Side-chain requirements of a minibinder against an MBL fold metallo-hydrolase

The starting design is a helical minibinder of 63 residues, modelled against an MBL fold metallo-hydrolase from Bacillota.

Target sequence, which may be one domain of the protein: MEATYDLFTIKTQCMTFVNYSYLGIDKSSLKAFVVDPSWDVSQLVHKLKLHNASLEAVLLTHSHFDHTNMVNKLEMLYQPTVYLSKTEAEYYRYHCTRLRTVEDMDIIRVGDTPITCLLTPGHTPGSVCYWGGDNLFSGDTVFIEGCGICDSEGGSAEDMYYSIQRLIQLIPANVRVYPGHSFGEPPGREMSYLYKKNLYFQIDDINHFVKYRNRKSNSKIFDFK

Starting binder sequence: SDEEELRRHLEKGREVLKKIKSDDEKIKYYGYLFMMAMAKYGSDPELNRKIHQGMQRLNREAN

In silico complex, binder last:
């Protein structure tokens, strides 16, 4: 089966913050979705124009500012539907003009492209991975090199452990992982690569996982390994 | 208290953002506000959450 959409990786940066947004353009309709639009929309706008596509959906993996800060700009430009988990929207009181909440195993359709919502609490209580075709948009749940911090209010390293174990069970080995941040590896490595190279995929004891994830750092707002 | 300092930081940021007319300069200033708050308070779990919520509110109100 051919892919139903084309995928574009968009790297953005503001100061020391580096984020990845992901643009999917459904081939049959030229309707597009973007995952976690942040910092600068100019590359996104350029790609949409180049491909004669229209932005229909914004898929938010969670509500943190560095994943959501371009939603207002995109609402002005395209009036998309903005998706965020019900849990996340309620816990953080997130709102925007065209918010639609999702729950675990919900399917978002963009043209002919189905996107499955997988509730993966850990980094935040309502974190979501979006699974479309052979691509998993993992936000800050799973990085190629590690997993998101879990010790902020609303986070849970125990939840992260179970979320990762569930992803290992559900997601085929050849699905490519597209995280919100990169810490040495480019986005788009297969799940099978993570089995071998991501320590959090290898820790099969919840107590060791929790202890390792929550190990102390004096100033680690970027300790994602 | 650190919570009162964070609140004042974000309120001062609100005043500055209202005066910025360029979208490019607004984004740079959002980055500055976020960086300063995260560097100083981001390791405190409760304040980390409040930073994100506060920045979301500023972004909605300034646009």

The binder lays its second and third helices across a surface made mostly of loops. Helix 2 meets a nonpolar patch that includes target Met15, Phe17, Trp39 and Met70. Helix 3 runs from target Glu153 past Tyr92 and His64 to Asn72, and both helices touch target Phe65. All structures and effects on binding described here are computed, not measured.

1. The first variant carries H52G. In helix 3 of the starting design, His52 rests against target His64 and hydrogen bonds to the backbone of target Phe65. With this mutation, the predicted complex is far less stable than that of the parent, the best design so far. The variant has no reliable modelled position on the target. Glycine probably costs both side-chain contacts, and it may also loosen the helix.

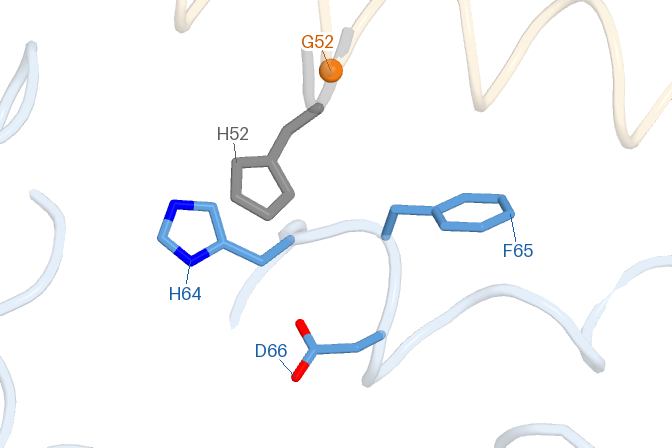
H52G is shown beside target His64, Phe65 and Asp66, with the old side chain in gray, the new residue in orange and the target's residues in blue. Each close-up shows one of several predicted models, with close polar atoms joined by dashes; only those that persist from model to model count as bonds in the text.

2. Y30Q replaces a helix 2 tyrosine that lies against target Phe65. Predicted affinity rises greatly, and this variant becomes the parent. Gln30 only grazes Phe65, while binder Ile27 gains a contact with target Asn69. A bulky ring here may crowd Phe65, so that a slimmer side chain lets the helix settle better.

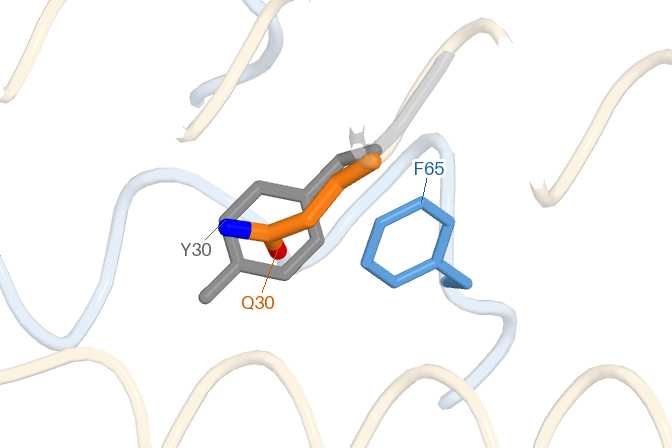
Y30Q is shown with target Phe65.

3. F34R changes the helix 2 phenylalanine that nestles among target Phe17, Trp39, Phe65 and Asp66. This form is predicted to perform far worse than the parent, and no dependable binding arrangement emerges. Although arginine could in principle pair with Asp66, its charge is probably a poor match for such an aromatic pocket.

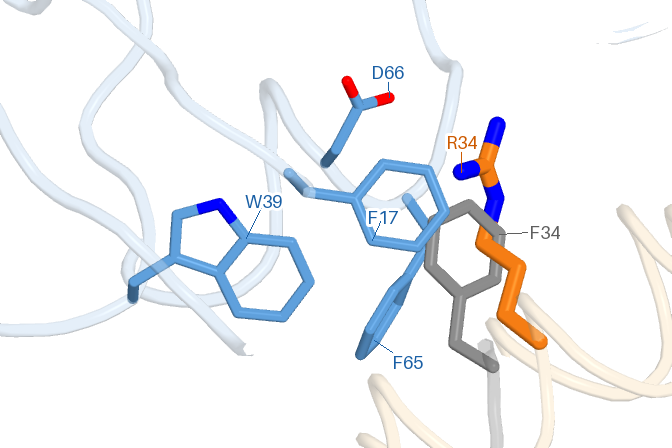
F34R is shown among target Phe17, Trp39, Phe65 and Asp66.

4. H52Q returns to the histidine that touches target His64 and bonds to the Phe65 backbone. The modelled complex appears about as stable as that of the parent, which is kept. Gln52 makes both interactions, suggesting that an amide can stand in for the polar ring. Binder Phe34 loses touch with target Trp39, and binder Pro45 loses its backbone hydrogen bond to target Glu153, at no evident net cost.

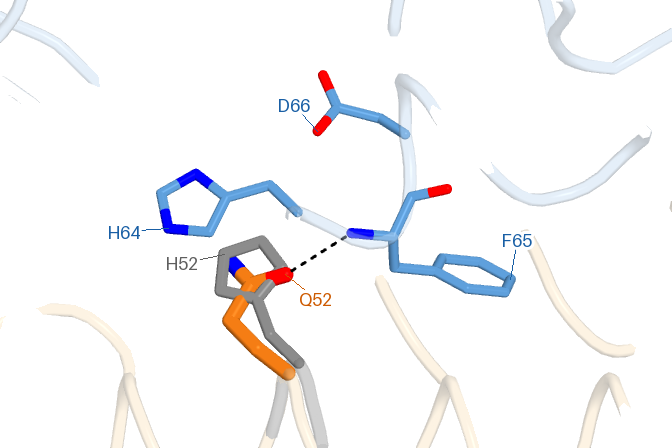
H52Q is shown with target His64, Phe65 and Asp66.

5. M35R alters a helix 2 methionine that lies on target Met15 and Phe17. Computed affinity decreases relative to the parent. Arg35 reaches the same residues, so the likely penalty comes from placing a charge against a nonpolar surface.

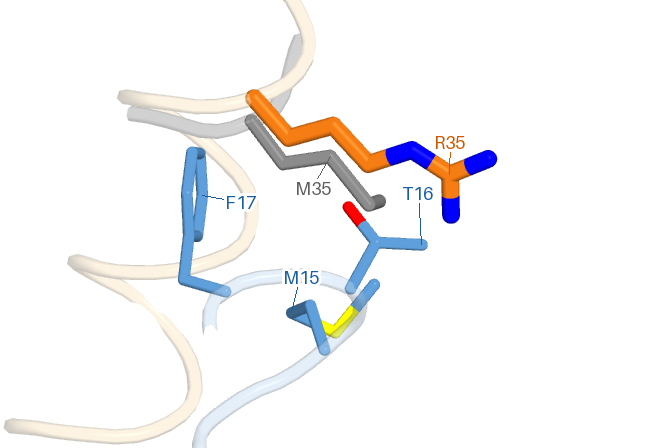
M35R is shown with target Met15, Thr16 and Phe17.

6. F34K puts lysine in place of the ring seated among target Phe17, Trp39, Phe65 and Asp66. In the prediction, this form fares far worse than the parent and finds no well-defined seat. As with arginine, a flexible charged chain seems unable to replace a flat hydrophobic ring.

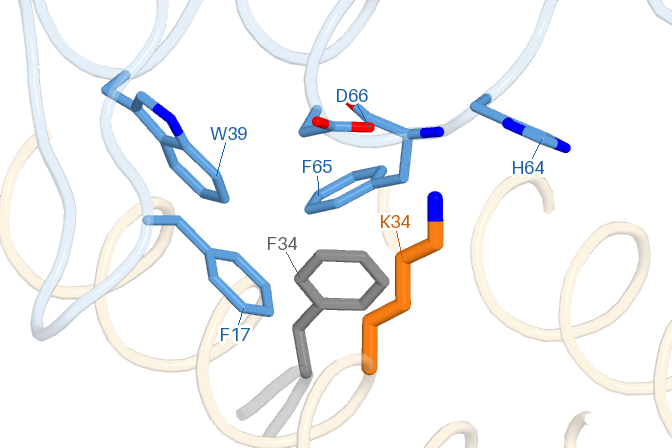
F34K is shown with target Phe17, Trp39, His64, Phe65 and Asp66.

7. H52I places a branched nonpolar residue where histidine meets target His64 and the Phe65 backbone. The modelled complex appears far less stable than the parent's. Ile52 touches target His64 and Tyr92 but makes no hydrogen bond to Phe65. Binder Gln30, Tyr32 and Met38 gain packing, while Phe34 and Pro45 lose the same contacts as in H52Q. Since glutamine is tolerated and glycine and isoleucine are not, the hydrogen bond to Phe65 is probably what matters.

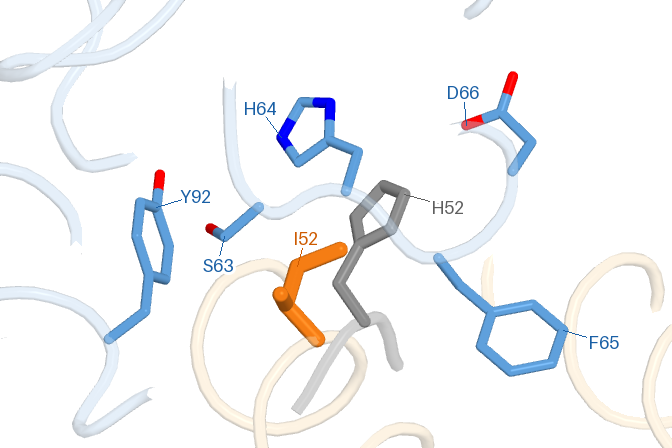
H52I is shown with target Ser63, His64, Phe65, Asp66 and Tyr92.

8. Q30F introduces a ring where glutamine only brushes target Phe65. Predicted affinity falls far below that of the parent. Phe30 presses against Phe65, and binder Ile27 and Asn59 both lose their packing against target Asn69. Tyrosine and phenylalanine thus both do poorly here, which points to the ring's bulk more than to the tyrosine hydroxyl.

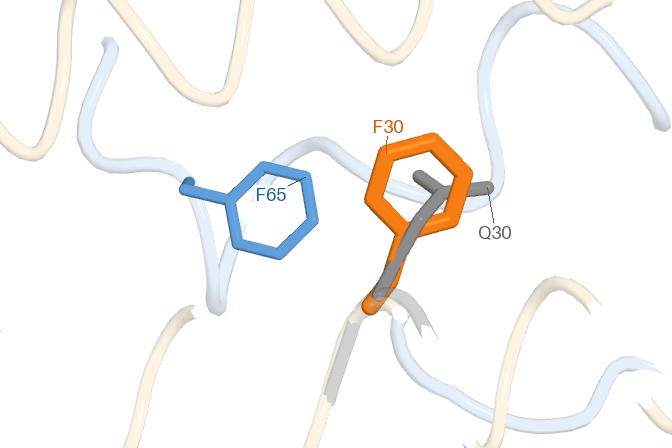
Q30F is shown with target Phe65.

9. S43K changes a serine in the loop between helices 2 and 3, in glancing contact with target Lys220. This form is expected to perform on a par with the parent and is not carried forward. Lys43 reaches target Ile221, and binder Met38 meets target Phe222. Extra contact at this edge of the interface seems to add little.

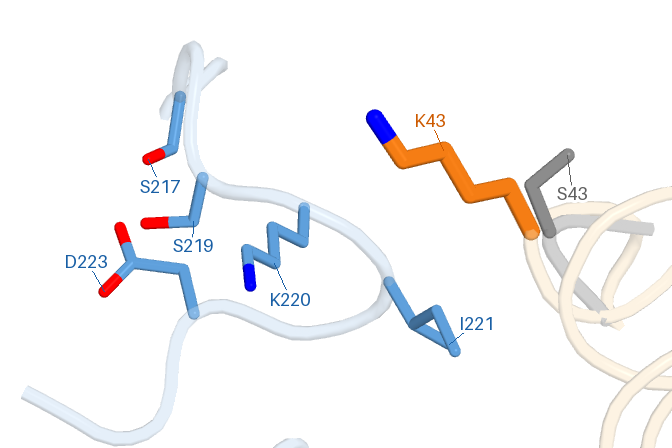
S43K is shown with target Ser217, Ser219, Lys220, Ile221 and Asp223.

10. M55F replaces a helix 3 methionine that leans on target Phe65. The computed complex appears less stable than the parent's. Phe55 still touches Phe65, and binder Tyr32, Met38 and Arg49 gain contacts, but binder Phe34 parts from target Trp39 and Asp66. The rigid ring may shift the binder in a way that flexible methionine does not.

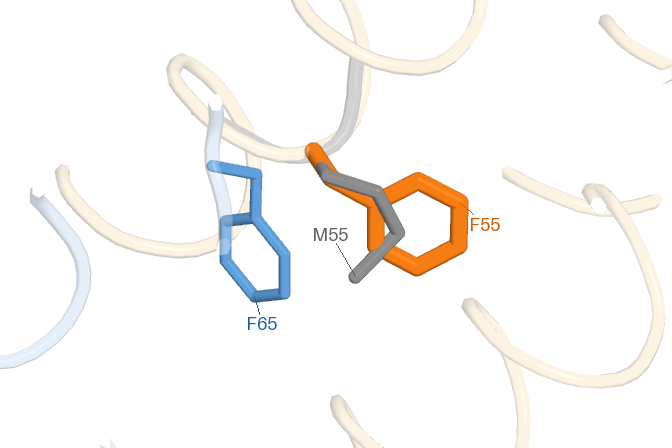
M55F is shown with target Phe65.

11. I27M alters a helix 2 isoleucine that sits against target Trp39, Asn69 and Met70. Predicted affinity increases, and Y30Q+I27M becomes the parent. Met27 keeps the same partners. Binder Pro45 gains packing against target Glu153, while binder Asp24 comes near the like-charged target Asp40. An unbranched chain may fit this patch more comfortably, though the contacts alone do not explain the gain.

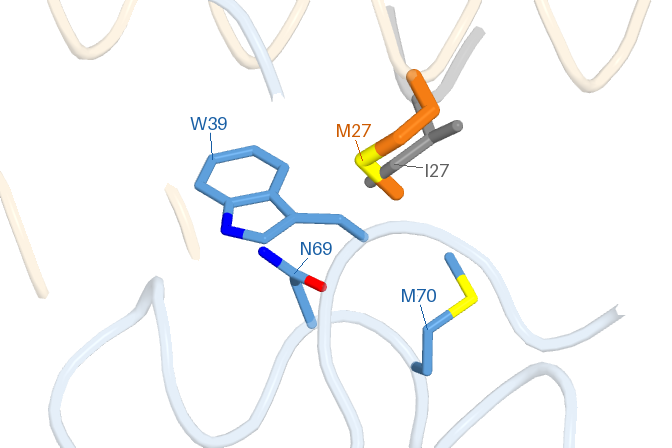
I27M is shown with target Trp39, Asn69 and Met70.

12. F34I substitutes an aliphatic side chain for the ring, which in this parent touches target Phe17, Phe65 and Asp66. This form is predicted to perform far worse than the parent, and its placement on the target is uncertain. Taken with the arginine and lysine variants, this suggests that the pocket needs the size and flatness of a ring as well as hydrophobicity.

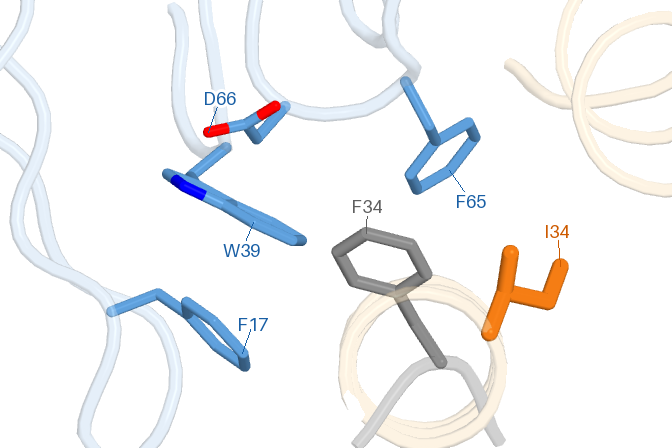
F34I is shown with target Phe17, Trp39, Phe65 and Asp66.

13. N59M changes a helix 3 asparagine that contacts target Phe65 and Asn69 and hydrogen bonds to the Asn69 backbone. The modelled complex appears far less stable than the parent's and has no trustworthy geometry. Methionine is longer and lacks the amide, so lost hydrogen bonding, crowding or both may be responsible.

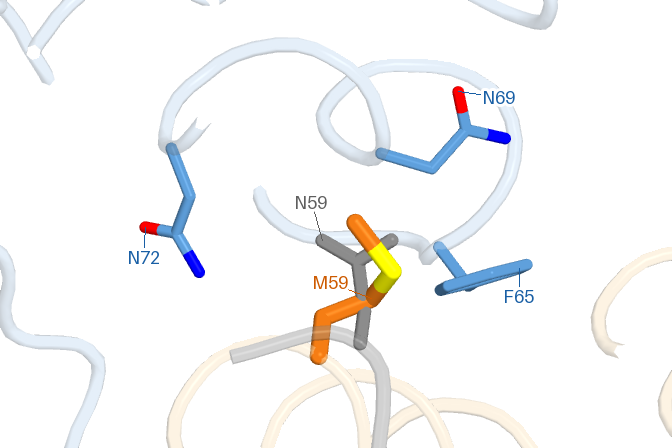
N59M is shown with target Phe65, Asn69 and Asn72.

14. D23A replaces the helix 2 aspartate that forms a salt bridge with target Lys73. Computed affinity decreases relative to the parent. Ala23 makes no lasting contact, and binder Arg60 no longer rests on target His95. Binder Asp24 also moves away from target Asp40, but losing the salt bridge apparently outweighs any relief from repulsion.

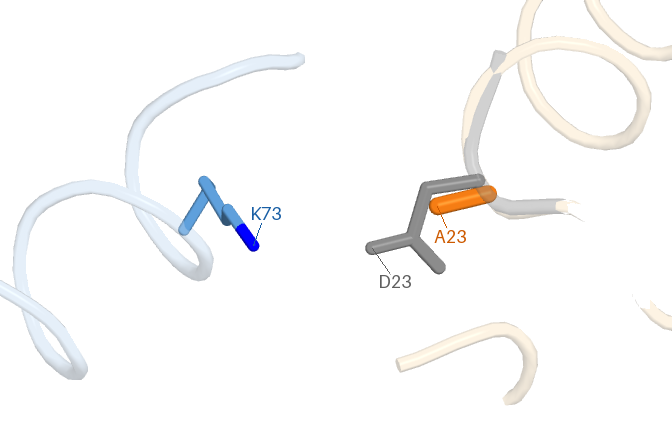
D23A is shown with target Lys73.

15. Q56N shortens a helix 3 glutamine that hydrogen bonds to target Thr68 and the Ser63 backbone and lies against target Tyr94. This form is predicted to perform better than the parent and takes its place. Asn56 preserves these interactions, while binder Met38 gains contact with target Ile221 and binder Asn63 hydrogen bonds to target Asn72. Reaching the same partners with a shorter amide may draw the helix closer.

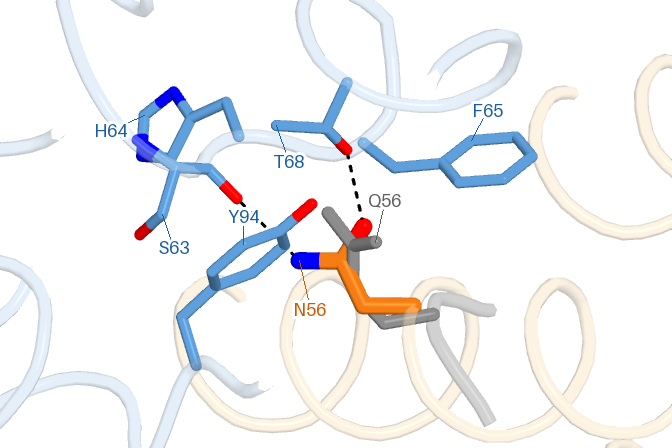
Q56N is shown with target Ser63, His64, Phe65, Thr68 and Tyr94.

16. R60A changes an arginine near the end of helix 3, which in this parent pairs with target Glu75, touches Cys96 and hydrogen bonds to Thr97. The modelled complex appears about as stable as that of the parent, which is retained. Ala60 merely skims target Asn72, and binder Asn63 loses its hydrogen bond to that residue. The arginine's partners vary between designs, so its interactions may be loose and worth little.

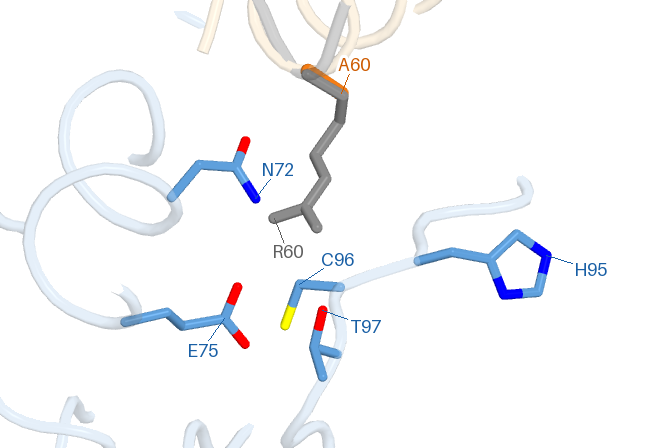
R60A is shown with target Asn72, Glu75, His95, Cys96 and Thr97.

The best design of the series is I27M+Y30Q+Q56N. Its interface is modelled with confidence, and it is predicted to bind far better than the starting design.

Final binder sequence: SDEEELRRHLEKGREVLKKIKSDDEKMKYQGYLFMMAMAKYGSDPELNRKIHQGMNRLNREAN

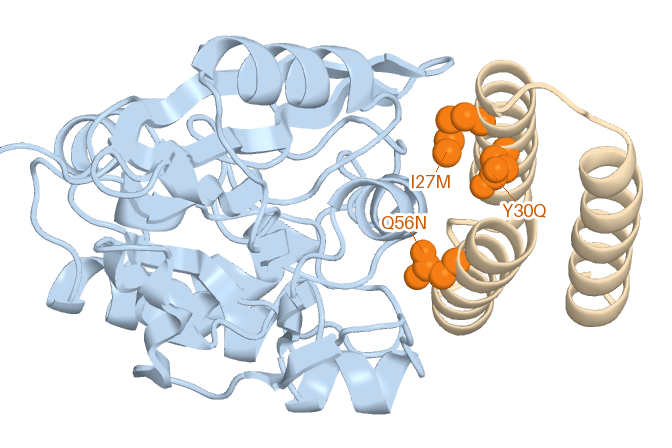
The whole final complex is shown with the target in pale blue, the binder in pale orange and the side chains of I27M+Y30Q+Q56N as orange spheres.

Against this target, the predictions favor a helix 2 that covers the nonpolar patch. Binder position 34 calls for phenylalanine in the pocket of target Phe17, Trp39, Phe65 and Asp66. Methionine is preferred to isoleucine at binder position 27 and to arginine at 35, and binder Asp23 supplies a useful partner for target Lys73.

On helix 3, the predictions favor polar side chains that hydrogen bond to the target's backbone: histidine or glutamine at binder position 52, and asparagine at 56 and 59. Beside target Phe65, they favor flexible chains, glutamine at binder position 30 and methionine at 55. Binder positions 43 and 60 tolerate the one substitution tried at each. The changes predicted to harm the binder are aromatic rings at 30 or 55, positive charge at 34 or 35, isoleucine at 34, and removal of the polar groups at 23, 52 or 59.